# A helical minibinder against a bacterial 8-oxoguanine triphosphatase

Our target is 7,8-dihydro-8-oxoguanine-triphosphatase from Bacillales, a type of enzyme that clears oxidized guanine nucleotides before they can enter DNA. The site we are looking at spans one face of a helix, the strands beside it and an adjoining loop.

Here is the target sequence: MHEFRDYYGHRVRLAFADHPFSPSPGHVWVICRYGGRWLLTDHPRRGLEFPGGKVEEGETAAEAAAREVMEETGGIVGRLEYIGQYEVEPDIVKNMYFADIAALVERGSYLETNGPVLLEALPDDIRTDERFSYIMKDDVLSLSLAELKQRGLISRGERSGER

And here is our starting minibinder, 68 residues long: MMTKEQAEQVEEAAEKTMAAMKETAEAMLKDPKSKFLHKKENALLNKLYYLLQKLEKYDKDVAALEAQ

Predicted complex (target, then binder):
Amino acid sequence: MHEFRDYYGHRVRLAFADHPFSPSPGHVWVICRYGGRWLLTDHPRRGLEFPGGKVEEGETAAEAAAREVMEETGGIVGRLEYIGQYEVEPDIVKNMYFADIAALVERGSYLETNGPVLLEALPDDIRTDERFSYIMKDDVLSLSLAELKQRGLISRGERSGER
Amino acid sequence: MMTKEQAEQVEEAAEKTMAAMKETAEAMLKDPKSKFLHKKENALLNKLYYLLQKLEKYDKDVAALEAQ
Repeated sequence: MHEFRDYYGHRVRLAFADHPFSPSPGHVWVICRYGGRWLLTDHPRRGLEFPGGKVEEGETAAEAAAREVMEETGGIVGRLEYIGQYEVEPDIVKNMYFADIAALVERGSYLETNGPVLLEALPDDIRTDERFSYIMKDDVLSLSLAELKQRGLISRGERSGER
Repeated sequence: MMTKEQAEQVEEAAEKTMAAMKETAEAMLKDPKSKFLHKKENALLNKLYYLLQKLEKYDKDVAALEAQ
């Protein structure tokens, strides 16, 4: 169990465990990998971020994860791994997923975003990089990347390009 | 556990579903705000997710047997 503050000072609880905060999360957030690169979306107001959004009526959180990745990036999820859950006060709960992307297709619209951005590496100091969304600028990302490395889902050099 | 033949049938279905998604994406280039095309895409995504989960389980089961 981890506890910290997000970019705006809201309390966050995070665990890499089976739905510790809610069996029915309202939101999803998906760390996407495509051919050895990170797949992000370019939000016009927030900046670069991993895809995510609200779980809609009639869909599971896993279905929402695949849908948000497609809508915001054109990515077709090939493998989807639940890694944990986090809660942002007062009552936002998000499932965290890791996604291996099988294919990237061009779309006519990416809805609220400017579409996909592929990065070979994430910067070492994302918290001060103005290109990135505030959702990339707290311990959710750093803890999730460490967990992915520990699970062997990504290699040790992928966060920063360091070996 | 699926047989090898059953897994091959699931792979074929996944390939056809992915092809249909690519066709839907191409159609969306001409009509990017179509609610019908977006709903069709989501249905294809859900189908593909299910098929790929079956293949992942099969690959894991085969790898476990070969490691014996």

Nothing here rests on a measurement; every structure and every effect on binding is predicted.

The target's helix presents Ala62, Glu63, Ala66, Arg67 and Met70. Its strands contribute Ile76 through Leu80, along with Ala102 and Ala103, and its loop runs from Val105 to Gly108. The binder's first helix lies against Ile76 and the loop, while its second runs along the target's helix and over to Arg79. We compare each design with the current lead, the best one so far, beginning with the starting sequence.

## The loop around Arg107

The first design changes the binder's leucine 29 to aspartate, glutamate 41 to tryptophan and glutamate 56 to glutamine. Against the target, it is a predicted regression from the current lead. In the lead, Leu29 rests on the target's Arg107 and Gly108, while Glu41 and Glu56 form salt bridges with the target's Arg107 and Arg79, respectively. The variant cannot be placed reliably, so we can only infer that giving up a hydrophobic contact and those charge pairs is costly.

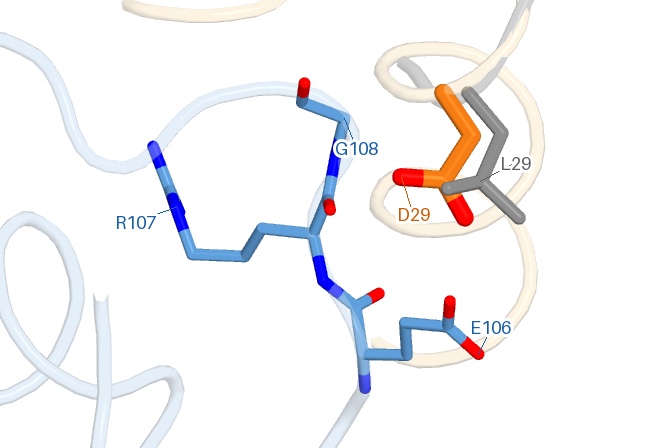
Leucine 29 to aspartate, overlaid on the earlier pose, with the old side chain gray, the new one orange, and target Glu106, Arg107 and Gly108 blue. Each close-up shows one of several predicted models, with close polar atoms joined by dashes; the text counts only contacts that most of the models share.

Next we take methionine 28 to leucine, leucine 29 to histidine and glutamate 41 to serine. Together they destabilize the modelled complex. The binder's Met28 only grazes the loop, but Leu29 sits against it, and Glu41 reaches both Met70 and Arg107 of the target. Serine is probably too short to do the same, although the new contacts are uncertain.

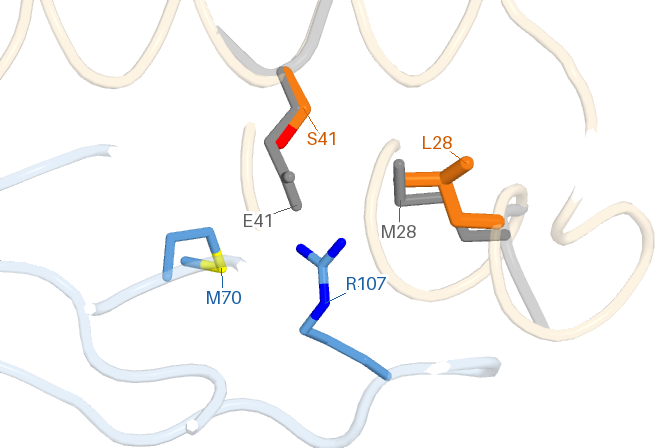
Glutamate 41 to serine and methionine 28 to leucine, overlaid on the earlier pose beside target Met70 and Arg107.

With methionine 28 to arginine, leucine 29 to histidine and glutamate 41 to aspartate, we'd expect weaker binding than the current lead's. Aspartate keeps the charge that pairs with the target's Arg107 but has less reach, and the new arginine may bring a like charge near that same residue. We have no trustworthy structure to test either idea, and His29 could also be responsible.

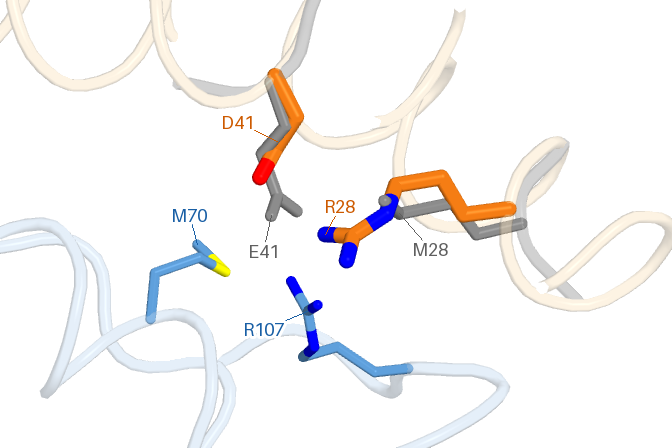
Glutamate 41 to aspartate and methionine 28 to arginine, overlaid on the earlier pose beside target Met70 and Arg107.

## The target's helix and neighboring strand

Swapping glutamate 41 to isoleucine, tyrosine 49 to methionine and glutamine 53 to tryptophan is predicted to leave us a weaker binder. In the lead, Tyr49 lies against the target's Ala62 and Leu80, and Gln53 just brushes Leu80. Where their replacements sit is unclear. Isoleucine cannot keep the salt bridge to the target's Arg107, so this says little about methionine at position 49 by itself.

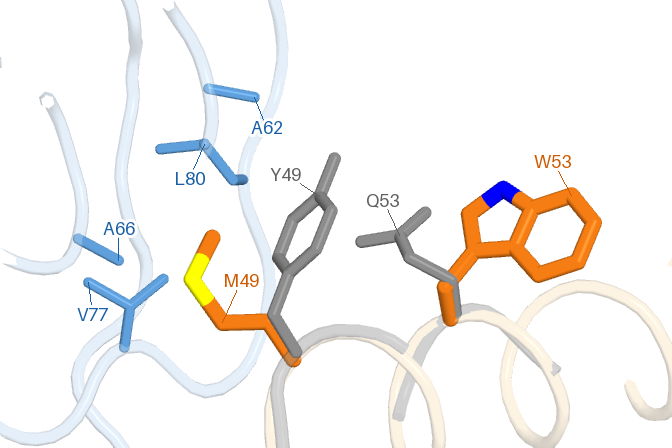
Tyrosine 49 to methionine and glutamine 53 to tryptophan, overlaid on the earlier pose with target Ala62, Ala66, Val77 and Leu80.

Now consider leucine 45 to tyrosine, leucine 52 to phenylalanine and glutamine 53 to asparagine. The prediction is a step back from the current lead. The binder's Leu45 normally meets the target's Met70, and Leu52 covers the target's Gly78. Aromatic rings may be too bulky for these places, but no dependable arrangement emerges to confirm that.

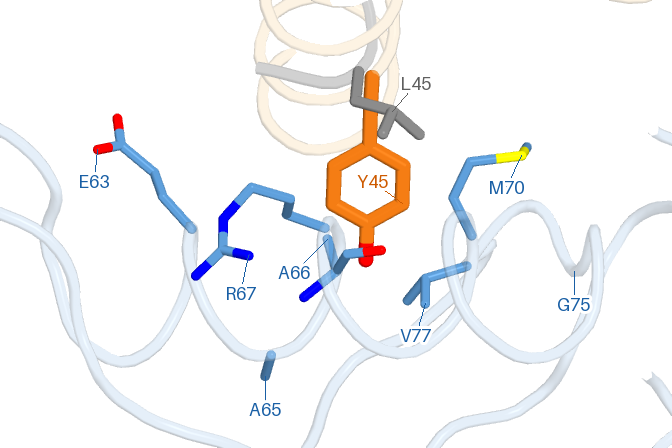
Leucine 45 to tyrosine, overlaid on the earlier pose among target residues including Ala66, Arg67, Met70 and Val77.

A single substitution, glutamate 56 to aspartate, leaves the predicted stability of the complex about the same. The shorter side chain loses its packing against the target's Arg79 but keeps the salt bridge, and it stays near the like-charged target Glu81. Elsewhere, the binder's Lys22 loses contact with target Val105. Neither loss seems to matter much, and we keep the lead as it is.

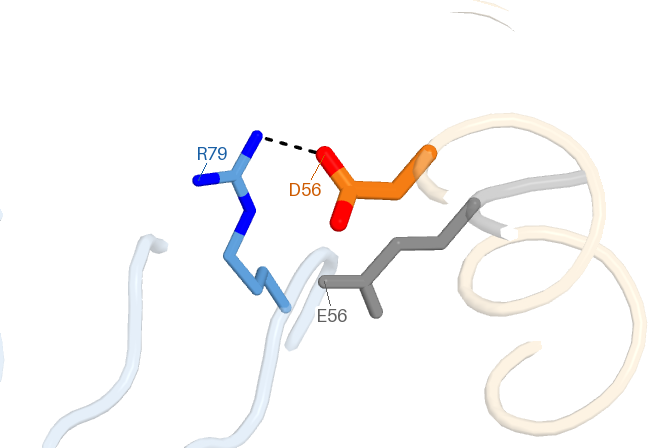
Glutamate 56 to aspartate, beside target Arg79.

For methionine 21 to tyrosine, glutamate 41 to serine and glutamate 56 to tyrosine, we'd expect binding to fall below the current lead's. This removes the acidic partners of the target's Arg107 and Arg79, and puts a ring where the binder's Met21 meets target Ile76. Any of these could contribute, and the variant's position on the target is unresolved.

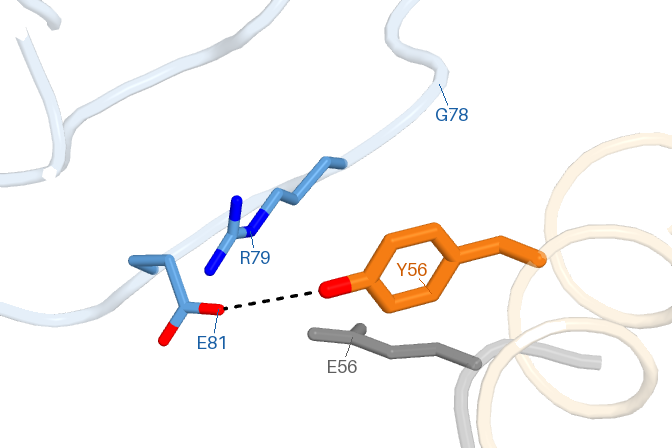
Glutamate 56 to tyrosine, with target Gly78, Arg79 and Glu81.

Changing tyrosine 49 to leucine alone is predicted to make a far stronger binder. Leu49 keeps the contacts with the target's Ala62 and Leu80 and adds Glu63. Farther away, the binder's Leu29 gains contact with target Glu106, while Lys22 leaves target Val105 and Glu56 loses its salt bridge to target Arg79. A plausible reading is that a compact aliphatic side chain fits between helix and strand better than a long phenolic one, letting the binder settle differently. This design becomes the current lead.

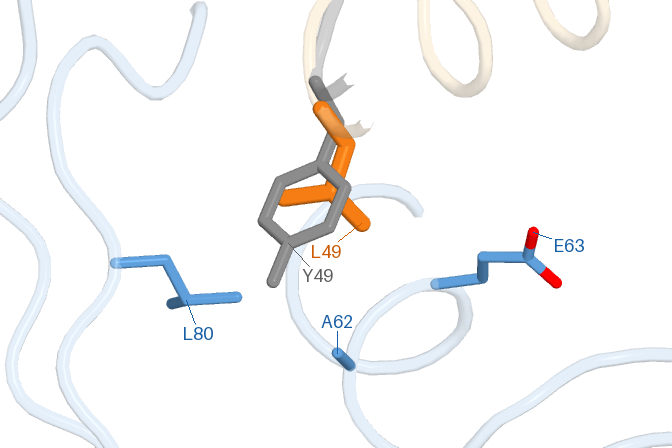
Tyrosine 49 to leucine, with target Ala62, Glu63 and Leu80.

On that background, glutamate 56 to histidine is a computed regression. Histidine removes the negative charge near the target's Glu81 and leans against Arg79, both of which sound helpful. However, the binder's Met18 loses contact with target Ala102. That distant change may matter, but the local contacts do not explain the result.

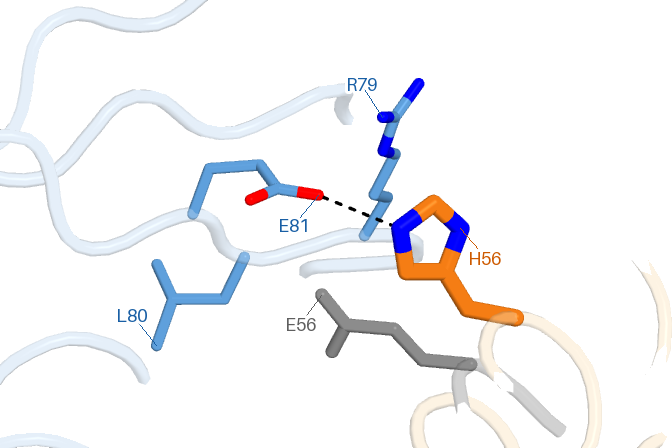
Glutamate 56 to histidine, with target Arg79, Leu80 and Glu81.

## The surface around Met70 and Ile76

The next design combines leucine 29 to phenylalanine, glutamate 41 to leucine and leucine 52 to tyrosine. It greatly destabilizes the predicted complex. In the lead, Leu29 fits against the target's Glu106 and Arg107, and Leu52 against its Gly78. Both positions grow bulkier just as the salt bridge to Arg107 is removed. Without a reliable structure, we cannot separate crowding from lost charge.

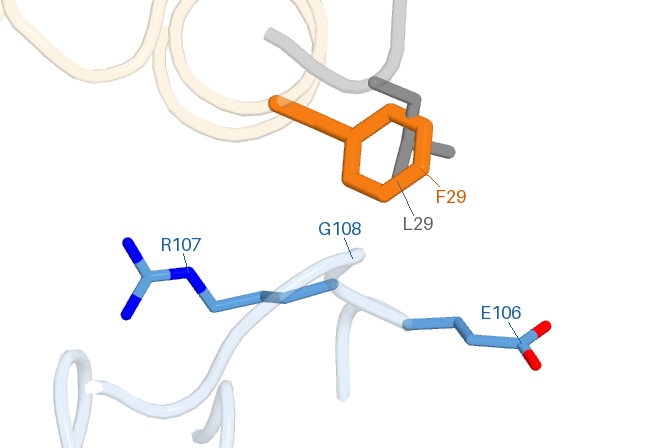
Leucine 29 to phenylalanine, beside target Glu106, Arg107 and Gly108.

For leucine 45 to glutamate, we'd expect far weaker binding than the current lead's. Here one substitution accounts for the whole effect. Leu45 lies against the target's Met70, and a carboxylate there would probably have to shed water to face a nonpolar side chain. The variant has no well-defined placement, but the result suggests that this position needs its hydrophobic character.

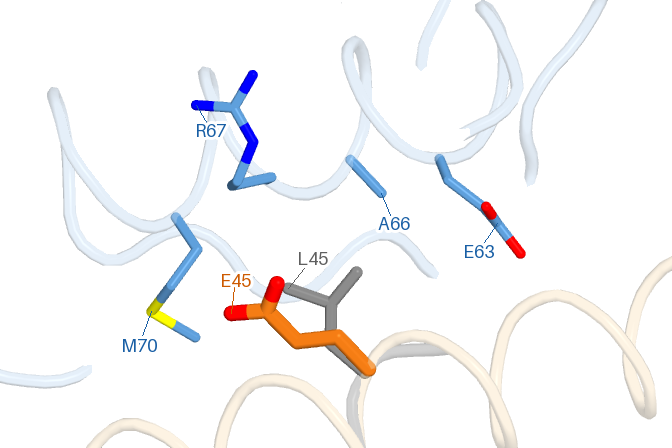
Leucine 45 to glutamate, overlaid on the earlier pose with target Glu63, Ala66, Arg67 and Met70.

Bringing in methionine 21 to leucine, leucine 48 to phenylalanine and glutamate 56 to threonine is predicted to give a stronger binder. Leu21 keeps the contact with target Ile76. Where Leu48 only skimmed the target's Ile76 and Val77, Phe48 lies across both and extends to Gly78 and Ala102. Thr56 lightly touches target Arg79 and removes the like charge near Glu81. Meanwhile, the binder's Met18 gains target Ala103, and its Asp59 forms a salt bridge with Arg79.

The ring's broader coverage of the strands is an attractive explanation, but the substitutions arrive together and none can claim the credit alone. We carry all three forward in the new lead.

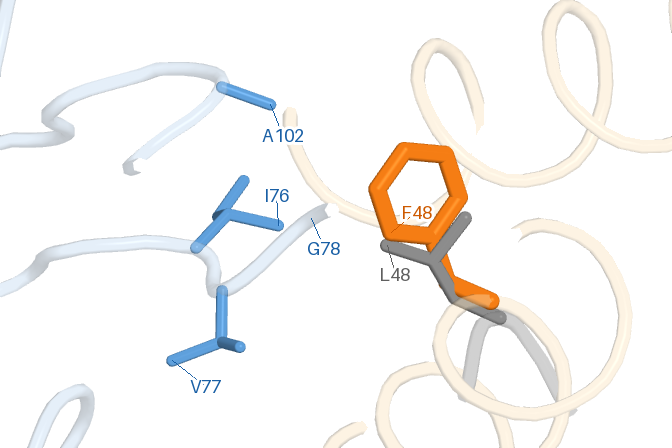
Leucine 48 to phenylalanine, with target Ile76, Val77, Gly78 and Ala102.

Now we take glutamate 41 to isoleucine by itself, and the prediction is a large regression from the current lead. Glu41 does two jobs, lying against the target's Met70 and pairing with its Arg107. Isoleucine offers nonpolar surface but no charge. Its contacts cannot be assigned with confidence, yet we can infer that hydrophobicity alone is a poor replacement here.

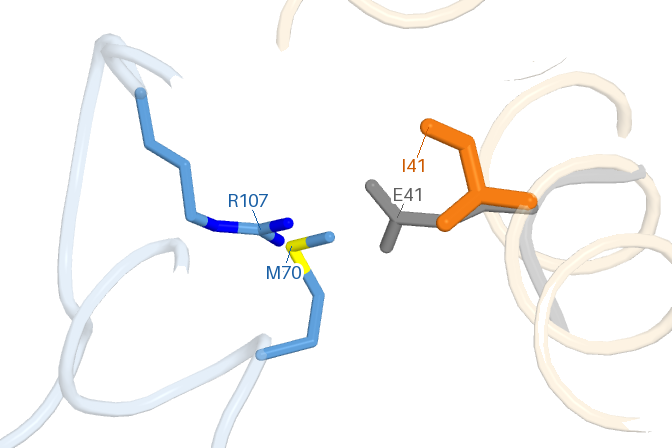
Glutamate 41 to isoleucine, overlaid on the earlier pose with target Met70 and Arg107.

At the same position, glutamate 41 to proline sharply destabilizes the modelled complex. Again there is no convincing placement, and again the target's Arg107 has lost its partner. Proline may also distort the binder's second helix, though the missing glutamate is the simplest explanation covering both single substitutions.

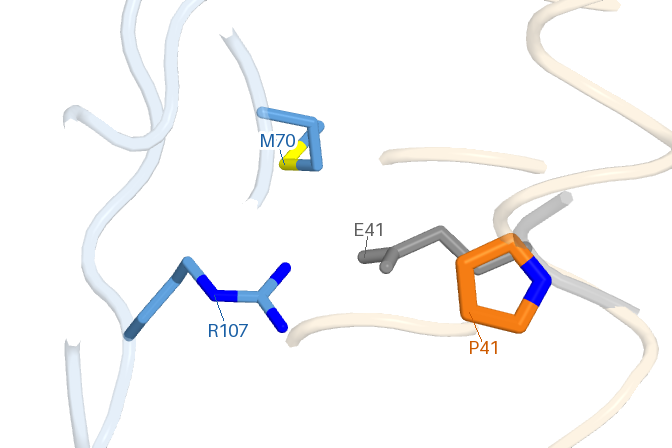
Glutamate 41 to proline, overlaid on the earlier pose with target Met70 and Arg107.

## The edges of the interface

For leucine 52 to glycine, we'd expect binding roughly on par with the current lead's. Leu52 covers the target's Gly78, whereas glycine makes only glancing contact with Gly78 and Arg79. Removing a whole side chain at so little cost suggests that this contact contributes little, at least in this background. The lead keeps its leucine.

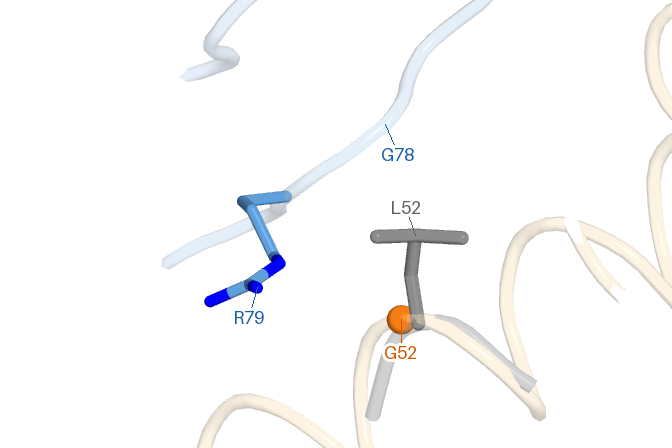
Leucine 52 to glycine, beside target Gly78 and Arg79.

Swapping alanine 25 to glutamate, leucine 29 to glutamate and aspartate 59 to glutamate is predicted to leave a far weaker binder. In the lead, Ala25 sits against target Val105, Leu29 against target Glu106 and Arg107, and Asp59 pairs with target Arg79. Putting charges in place of nonpolar contacts along the loop is a likely cost, even with an arginine nearby. The new geometry is uncertain, though, and we cannot single out one substitution.

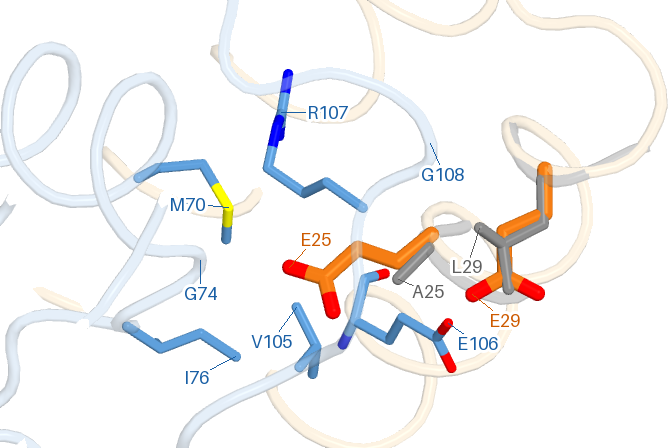
Leucine 29 to glutamate and alanine 25 to glutamate, overlaid on the earlier pose with target residues including Ile76, Val105, Glu106 and Arg107.

Asparagine 42 to glutamate gives essentially no predicted change from the current lead. Asn42 scarcely reaches the target's Arg67, and its replacement comes near a like charge, the target's Glu59. Elsewhere, the binder's Lys60 gains a salt bridge with target Glu81. These effects may cancel, or both may be small. We retain the asparagine.

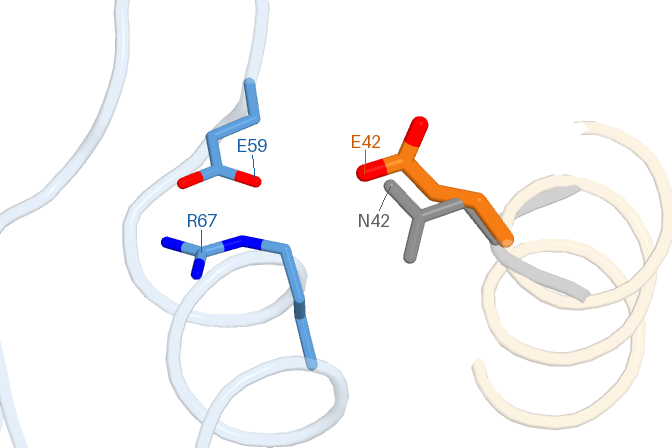
Asparagine 42 to glutamate, with target Glu59 and Arg67.

## The whole interface

The best design overall carries methionine 21 to leucine, leucine 48 to phenylalanine, tyrosine 49 to leucine and glutamate 56 to threonine. It is predicted to bind far better than the start, and its interface is modelled with confidence.

Here is its sequence: MMTKEQAEQVEEAAEKTMAALKETAEAMLKDPKSKFLHKKENALLNKFLYLLQKLTKYDKDVAALEAQ

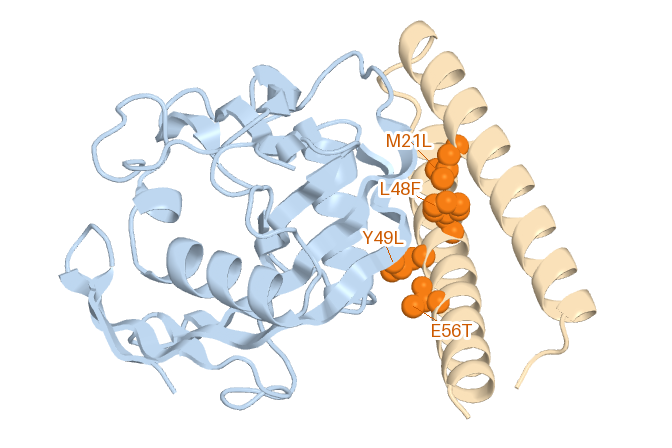
The whole final complex, with the target pale blue, the binder pale orange and the side chains that differ from the start as orange spheres.

So what does this target want from a binder? The predictions favor a hydrophobic center with well-matched shapes. Leucine at binder position 49, between the target's Ala62 and Leu80, does much better than tyrosine, and leucine at 45, against target Met70, does much better than glutamate. Phe48 and Leu21 join Met18 in covering the target's strands around Ile76, although those substitutions are supported only as a group with Thr56.

At the loop, the predictions strongly favor glutamate at binder position 41, where it reaches the target's Met70 and Arg107; every design that replaces it fares worse. They also support keeping a small Ala25 and a nonpolar Leu29, with the caution that these change only alongside other residues. The edges look more forgiving: position 52 tolerates glycine, position 42 tolerates glutamate, and the target's Arg79 can pair with an acid at binder position 56 or 59, depending on the design.

Above all, the predictions argue against losing Glu41, putting a negative charge at 45 or returning to tyrosine at 49. Histidine at 56 is also disfavored, as are the combinations that place acids at 25 or 29, or aromatic rings at 29, 45 or 52.